Designing a nanobody against a putative transcriptional regulator from Bacteroidales

Target sequence: MNRLREALKERGITQTELSTRLGKSFNMVNLYVANKHQPSIPTLFQIAEILDMDVRDLLVSNKQQNK

Starting nanobody sequence: QLQLQESGPGLVKPSETLSLTCTVSGGSLTDKDYLWSWIRQPPGKGLEWIGHINYNRRTLYNPSLKNRVTISVDTSKNQFSLKLSSVTAADTAVYYCARTDFDTELIDSRGQGTLVTVSS

Here is the predicted structure of the unmutated complex.
Amino acid sequence: MNRLREALKERGITQTELSTRLGKSFNMVNLYVANKHQPSIPTLFQIAEILDMDVRDLLVSNKQQNK
Amino acid sequence: QLQLQESGPGLVKPSETLSLTCTVSGGSLTDKDYLWSWIRQPPGKGLEWIGHINYNRRTLYNPSLKNRVTISVDTSKNQFSLKLSSVTAADTAVYYCARTDFDTELIDSRGQGTLVTVSS
């Protein structure tokens, strides 16, 4: 449960740009975005900095959405 | 069916601003699944990505164009636009607008292209 796909769209950042800035392959970033593989905690913080977002916003809430 | 059409002057003087508009029909600039892109092809060379804008008006530009690029949208007319400032002869190219799929990052539709010549 990550929200990377939505976060990238909101910020107008492509998977290719993220992969370049992280130093990871497009395939690895695509697996993160598809929720088939999860980034490590340090990688999530790197992504949050790249996207200028709170790292908590890259995760699906563990609380019920207010409906 | 989605249609993209470029419009604007075909001749621009050096140091001036190149300005093009893309009119989109059969699709919406507010669709979250797409990026609205400008690309160009200089004579005898390959395609060069200029930049894109998304539904949220976030832009990303080719860094090699040295911050000369501005892409904007007018959702009421379903149009997006390119401004390229301080042009030189190196900016002579066929310019295309395109729709890019966010997930694949491939162009799935492109306009016919318009030649812009930079000449004194």
């Amino acid at each position: 449960m990550n929200r990377l796909r939505e976060a990238l769209k909101e910020r107008g950042i492509t998977q290719t740009e993220l992969s370049t800035r992280l130093g990871k392959s497009f395939n690895m970033v695509n697996l993160y975005v598809a929720n088939k593989h999860q980034p490590s905690i340090p990688t999530l913080f790197q992504i949050a900095e790249i996207l200028d977002m709170d790292v908590r916003d890259l995760l699906v809430s563990n609380k019920q959405q207010n409906k | 069916q989605l249609q993209l059409q470029e419009s604007g002057p075909g001749l621009v003087k050096p140091s001036e601003t190149l300005s093009l508009t893309c009119t989109v029909s059969g699709g919406s600039l507010t669709d979250k699944d797409y990026l609205w892109s400008w690309i160009r092809q200089p004579p005898g060379k390959g395609l060069e990505w200029i930049g894109h804008i998304n539904y949220n008006r976030r832009t990303l530009y080719n860094p090699s164009l040295k911050n000369r690029v501005t892409i904007s949208v007018d959702t009421s007319k379903n149009q997006f636009s390119l401004k390229l400032s301080s042009v030189t002869a190196a900016d002579t190219a066929v310019y295309y607008c395109a729709r890019t799929d966010f997930d694949t990052e491939l162009i799935d539709s492109r306009g016919q292209g318009t030649l812009v010549t930079v000449s004194s």

The site centers on a short target loop, G12 to T14, and the helices on either side. The nanobody's CDR1 forms a salt bridge from D33 to target K9, while CDR2 hydrogen-bonds to the target backbone from K9 to R11. In CDR3, F102 rests against target L8 and K9, D103 pairs with target R5, and E105 hydrogen-bonds to target Q15 and T16.

All structures and binding outcomes here are computed, not measured in the lab. Residues are numbered sequentially along each chain, without an antibody numbering scheme. Every mutation is in the nanobody, and each mutant is built from and compared with the current lead, initially the starting design.

1. Does D to N at position 33 make a tighter or a looser binder? Prediction: Neither; affinity about matches the current lead. The salt bridge to target K9 becomes a hydrogen bond, while CDR2 loses some backbone bonds and gains another. A neutral polar partner seems adequate for this lysine, but it offers no advantage, so D33 stays.

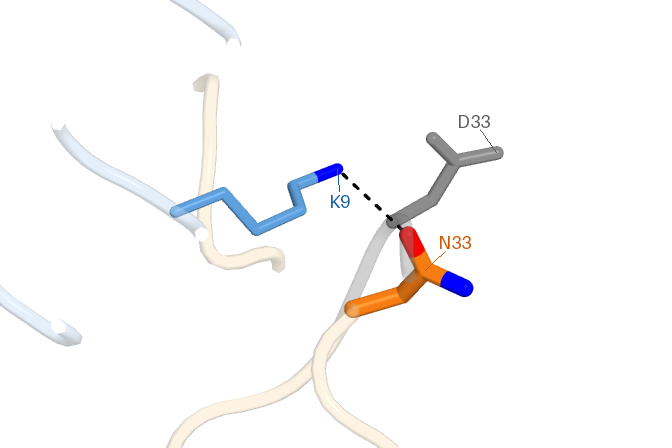
D to N at position 33 beside target K9, with the old side chain gray, the new one orange and the target blue. These views use one predicted model apiece and draw its polar contacts as dashes; the text counts only contacts that most of the models share.

2. Where does N to H at position 56 belong: stronger binder, weaker binder, or no change? Prediction: No real change. N56 hydrogen-bonds to the backbone of target E10, whereas histidine simply leans against that residue. Nanobody R58 shifts its backbone bond from target R11 to E10, which may compensate. N56 is retained.

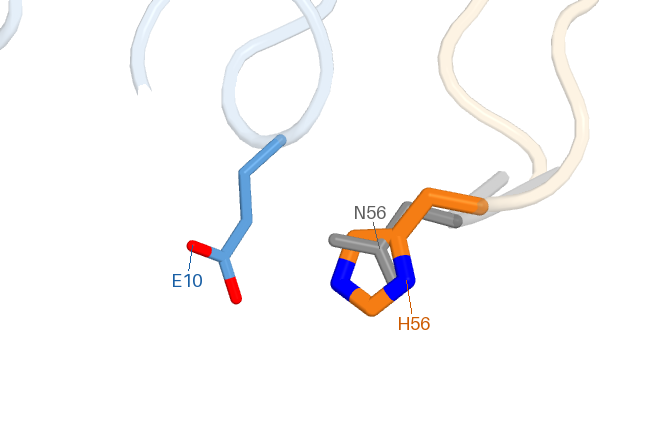
N to H at position 56, with target E10.

3. With F to Q at position 102, does binding drop? Prediction: Yes, it drops. Glutamine still touches target K9 and adds a hydrogen bond to the backbone of target I13, but it loses the contact with L8. This spot probably prefers a nonpolar side chain, and the mutation is discarded.

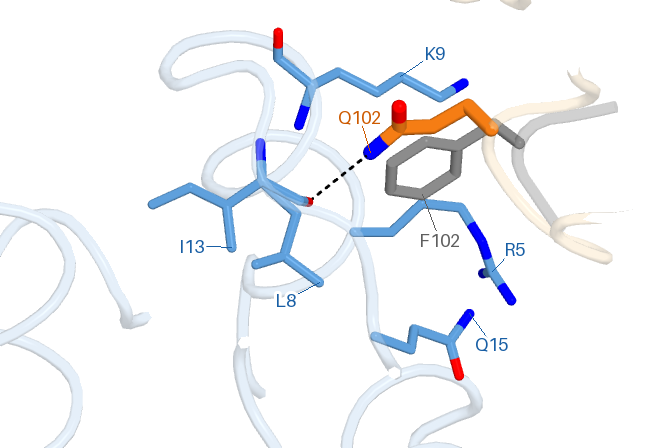
F to Q at position 102, with target R5, L8, K9, I13 and Q15.

4. Does a mutant with F to K at position 102 and E to Q at position 105 gain or lose affinity? Prediction: It loses a great deal. The nanobody can no longer be placed reliably on the target. Lysine brings positive charge near target R5 and K9, and glutamine removes the charge from the hydrogen bonds to Q15 and T16. Either could be responsible, and neither is kept.

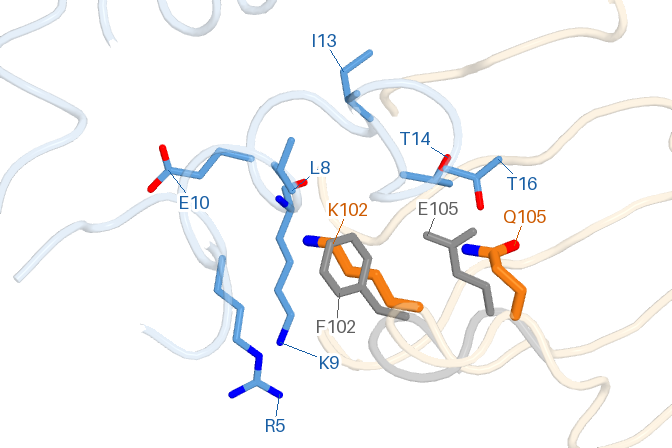
F to K at position 102 and E to Q at position 105, overlaid on the earlier pose near target R5, K9 and T16.

5. Is L to R at position 106 harmful or helpful to the complex? Prediction: Helpful. Neither side chain at this CDR3 position holds a lasting contact with the target. Neighboring E105 gains packing against target T16, so the effect may be indirect, though the contacts do not establish a cause. The mutant with R106 becomes the current lead.

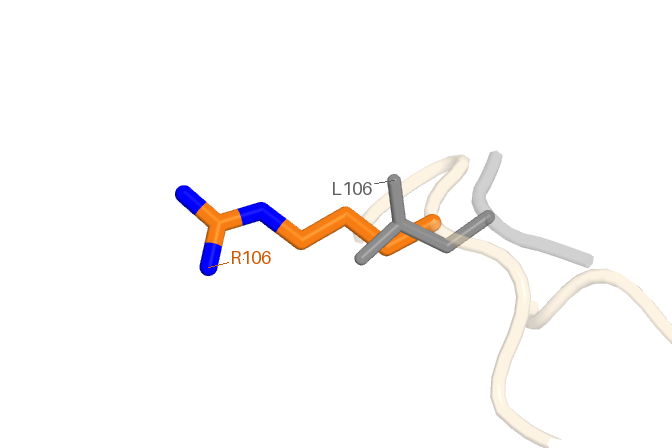
L to R at position 106, with no target residue close enough to draw.

6. What is the expected outcome of D to N at position 103 with E to H at position 105? Prediction: Probably much diminished binding. In the current lead, D103 forms a salt bridge with target R5, and E105 bonds to the backbone of target Q15 and T16 and to the T16 side chain. Removing both negative charges leaves no dependable binding geometry. Their separate effects are unknown, and both acids stay.

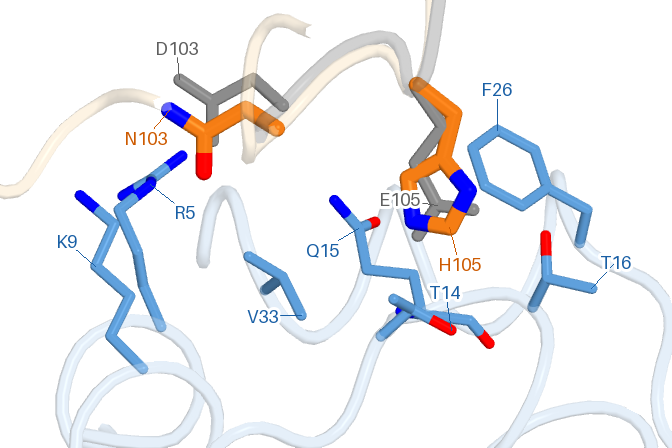
D to N at position 103 and E to H at position 105, overlaid on the earlier pose near target R5, Q15 and T16.

7. Does E to F at position 105 give a tighter or a looser binder than the current lead? Prediction: Far looser. This mutation alone makes the nanobody's placement uncertain. Target Q15 and T16 begin a helix, where exposed backbone NH groups typically welcome a carboxylate. A phenyl ring might seem a match for nearby target F26, but it cannot replace those hydrogen bonds, which likely explains the loss.

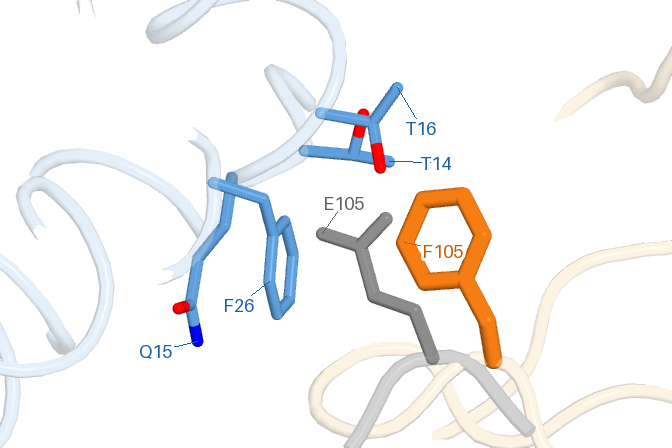
E to F at position 105, with target T14, Q15, T16 and F26.

8. Which bin fits R to G at position 57 plus L to I at position 60: stronger, weaker, or no change? Prediction: Essentially no change. Position 57 in CDR2 has no persistent target contact either way. L60 rests on target E17, while isoleucine only grazes G12, I13 and E17. Gains and losses elsewhere may cancel out, and neither mutation is adopted.

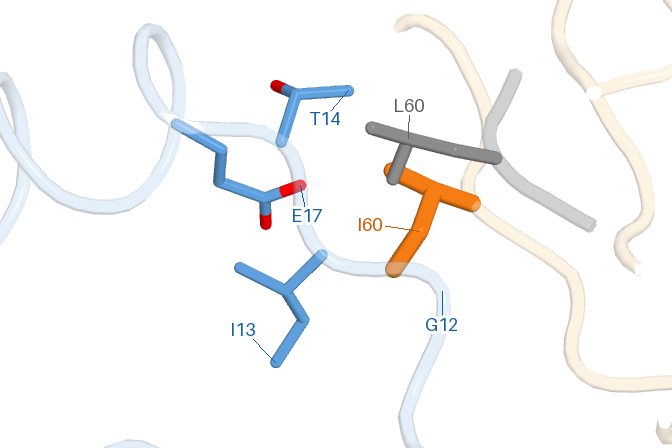
L to I at position 60, with target G12, I13, T14 and E17.

9. Consider F to M at position 102: does binding drop? Prediction: No, it climbs sharply. In the current lead, F102 touches target R5, L8 and K9, whereas methionine touches only K9. Nanobody H52 and N54 gain bonds to the backbone of target G12 and E10, respectively, but these also appear with glutamine at 102 and cannot explain the gain alone. A nonpolar chain slimmer than a ring may simply fit better. M102 joins R106 in the current lead.

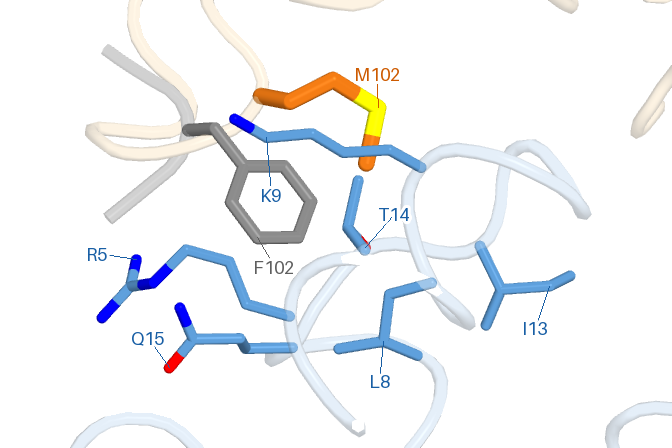
F to M at position 102, with target R5, L8, K9 and their neighbors.

10. Is affinity gained or lost with L to I at position 35 and E to L at position 105? Prediction: It is lost, by a wide margin. L35 in CDR1 now lies against target G12, and isoleucine changes the shape offered there. Leucine at 105 cannot make glutamate's side-chain hydrogen bonds. The mutant has no trustworthy bound arrangement and is dropped, leaving the effect of I35 unresolved.

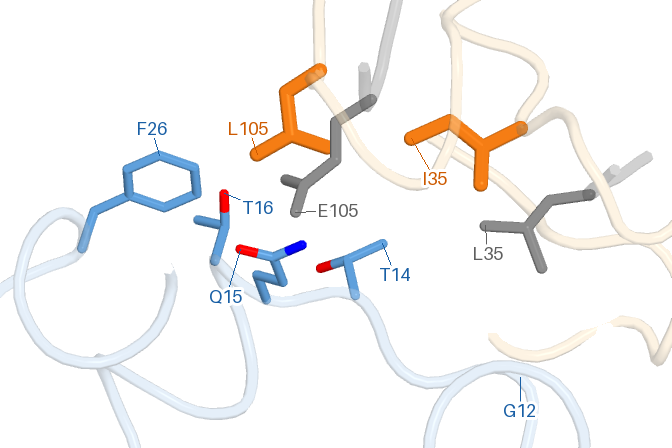
L to I at position 35 and E to L at position 105, with target G12, Q15 and T16.

11. Is Y to K at position 55, together with E to L at position 105, harmful or helpful? Prediction: Very harmful. Y55 in CDR2 now leans on target E10, so lysine might be expected to find an opposite charge there. However, the modelled complex is too uncertain to show any such pairing. Losing the E105 hydrogen bonds is a likely cause, although K55 could contribute, and neither mutation is kept.

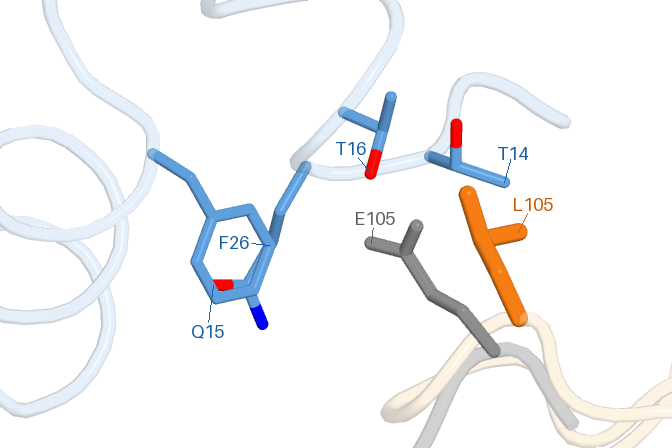
E to L at position 105, overlaid on the earlier pose near target T14, Q15, T16 and F26.

12. What should you expect from L to Y at position 35? Prediction: Probably far weaker binding. Leucine sits against target G12, which has no side chain and so lets the nanobody approach the loop closely. With tyrosine, no clear docking position emerges. Its large ring and polar tip plausibly do not fit this close approach, and L35 stays.

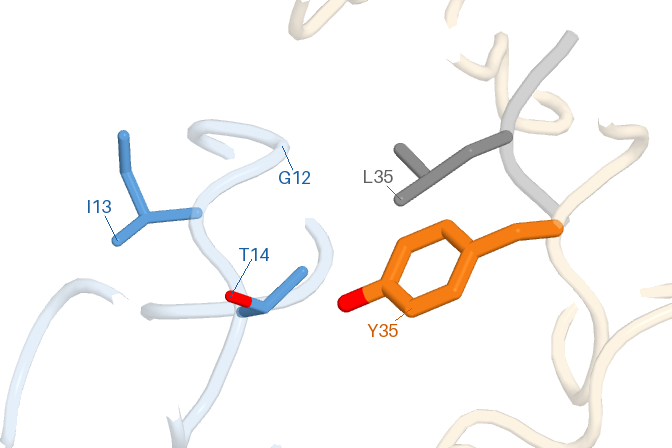
L to Y at position 35, with target G12, I13 and T14.

13. Is a mutant with L to N at position 35 and Y to V at position 55 tighter or looser? Prediction: Much looser. Asparagine puts a polar amide where leucine meets target G12, and valine offers less reach than tyrosine toward target E10. Both could erode packing, but the mutant's contacts cannot be read reliably and the blame cannot be divided. The current lead stands.

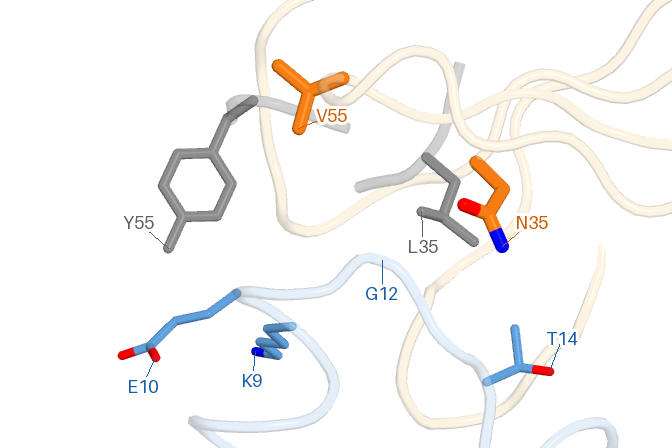
L to N at position 35 and Y to V at position 55, with target K9, E10, G12 and T14.

14. How would you sort R to W at position 58 with M to I at position 102: stronger, weaker, or no change? Prediction: Stronger binder. R58 in CDR2 lies against target R11, putting positive charges close together. Tryptophan preserves the contact without that repulsion, and aromatic rings generally pair well with arginine. Isoleucine keeps position 102 nonpolar and touches target G12 as well as K9. Either may supply the gain, and both enter the current lead.

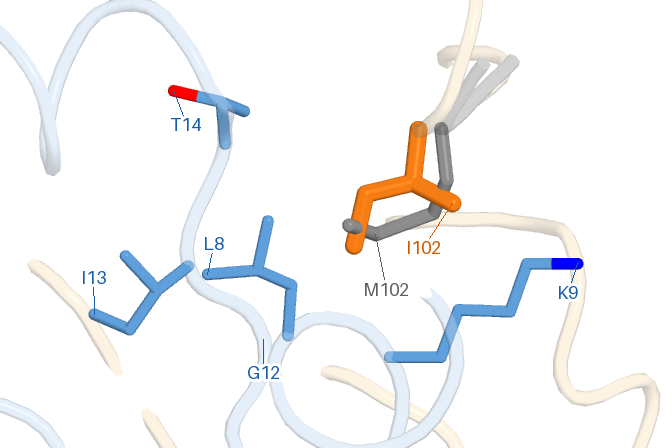
M to I at position 102, with target L8, K9, G12, I13 and T14.

15. Does binding fall with W to D at position 58? Prediction: Yes, it falls. Aspartate still touches target R11, but no salt bridge appears despite their opposite charges. This suggests that tryptophan's broad surface matters beyond merely avoiding repulsion. W58 is retained.

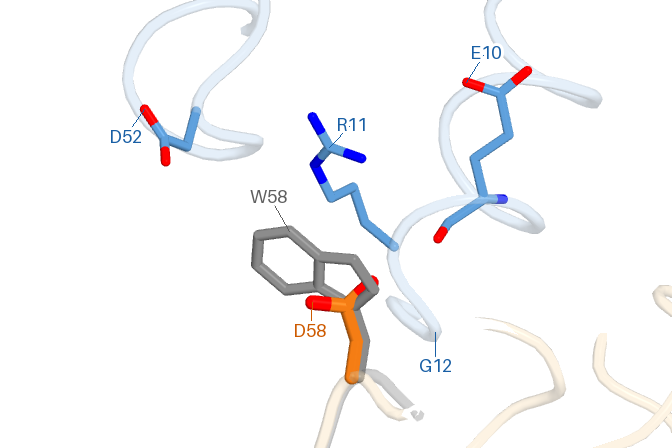
W to D at position 58, with target E10, R11, G12 and D52.

16. Does N to W at position 54 gain or lose affinity? Prediction: It loses heavily. N54 in CDR2 tucks against target G12 and hydrogen-bonds to the backbone of K9 and E10. The tryptophan mutant finds no convincing position on the target. Its bulk probably crowds the end of this helix while sacrificing the amide's bonds, so N54 stays.

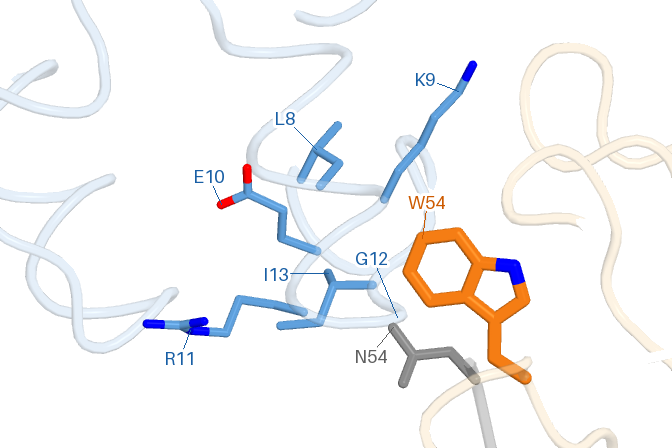
N to W at position 54, with target residues L8 through I13.

17. Do W to R at position 58 and L to N at position 60 harm or help the complex? Prediction: They harm it. Arginine restores the like-charge encounter with target R11. Meanwhile, leucine's packing against target I13 and E17 gives way to an asparagine that just brushes G12 and E17. Both are plausible costs, and the pair is discarded.

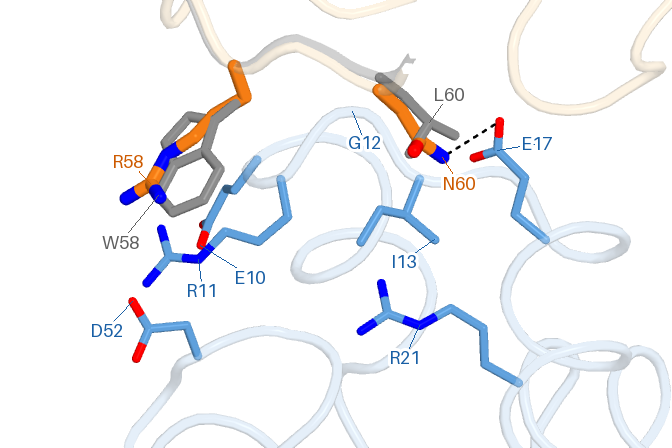
W to R at position 58 and L to N at position 60, with target R11, G12, I13 and E17.

18. What is the likely outcome of N to Y at position 54 with I to F at position 102? Prediction: Probably greatly diminished binding. N54 and I102 both contact target K9 and G12, and with rings in their places the bound geometry becomes doubtful. Earlier designs accommodate F102, so suspicion falls more on Y54, although this mutant does not isolate it. Neither is carried forward.

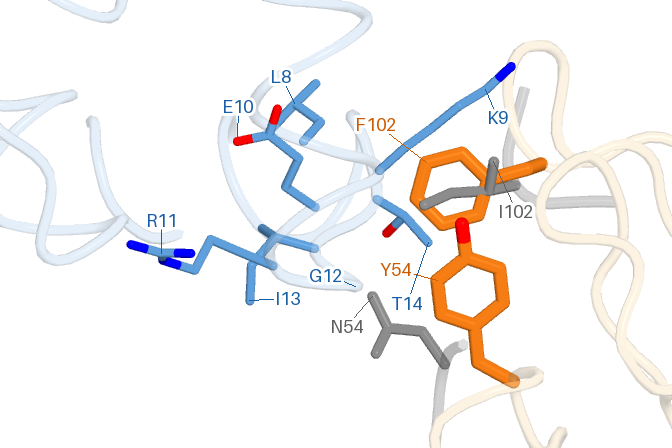
N to Y at position 54 and I to F at position 102, with target residues L8 through T14.

19. Relative to the current lead, does Y to D at position 55 bind more tightly or more loosely? Prediction: More loosely. Tyrosine rests against target E10, whereas aspartate makes only a glancing contact with K9. Nanobody K32 also ends up near the like-charged target K9. Lost packing and unfavorable charges, including an acid near target E10, may account for the decline, and Y55 stays.

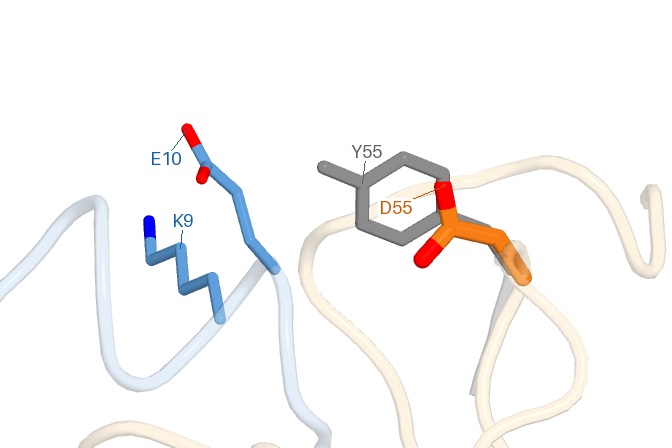
Y to D at position 55, with target K9 and E10.

The best design overall is mutant 14, which carries R to W at position 58, F to I at position 102 and L to R at position 106. It is predicted to bind far better than the starting nanobody, with a confidently modelled interface.

Final nanobody sequence: QLQLQESGPGLVKPSETLSLTCTVSGGSLTDKDYLWSWIRQPPGKGLEWIGHINYNRWTLYNPSLKNRVTISVDTSKNQFSLKLSSVTAADTAVYYCARTDIDTERIDSRGQGTLVTVSS

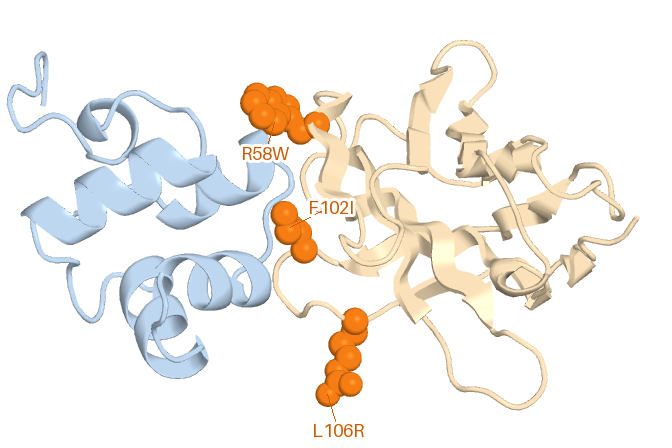
The whole final complex, with the target pale blue, the nanobody pale orange and the side chains that differ from the start as orange spheres.

The predictions favor a binder that satisfies the exposed target backbone on both sides of the G12 to T14 loop. On one side, this calls for glutamate at nanobody position 105, bonding to target Q15 and T16; every mutant that replaces it fares far worse. On the other, it calls for a small polar residue, asparagine, at 54, with nanobody H52 and N56 adding backbone bonds. Nanobody D103 pairs with target R5 and K9, and D33 with K9, although position 33 tolerates asparagine just as 56 tolerates histidine.

Around these bonds, the predictions favor leucine at 35 against target G12, a nonaromatic hydrophobic residue such as methionine or isoleucine at 102, and probably an aliphatic one at 60. Aromatic side chains suit positions 55 and 58, against target E10 and R11 respectively. Arginine is favored over leucine at 106 despite having no stable target contact. The changes to avoid are large rings at 35 or 54, glutamine at 102, aspartate at 55 or 58, probably a positive charge facing target R11, and loss of the carboxylate at 105.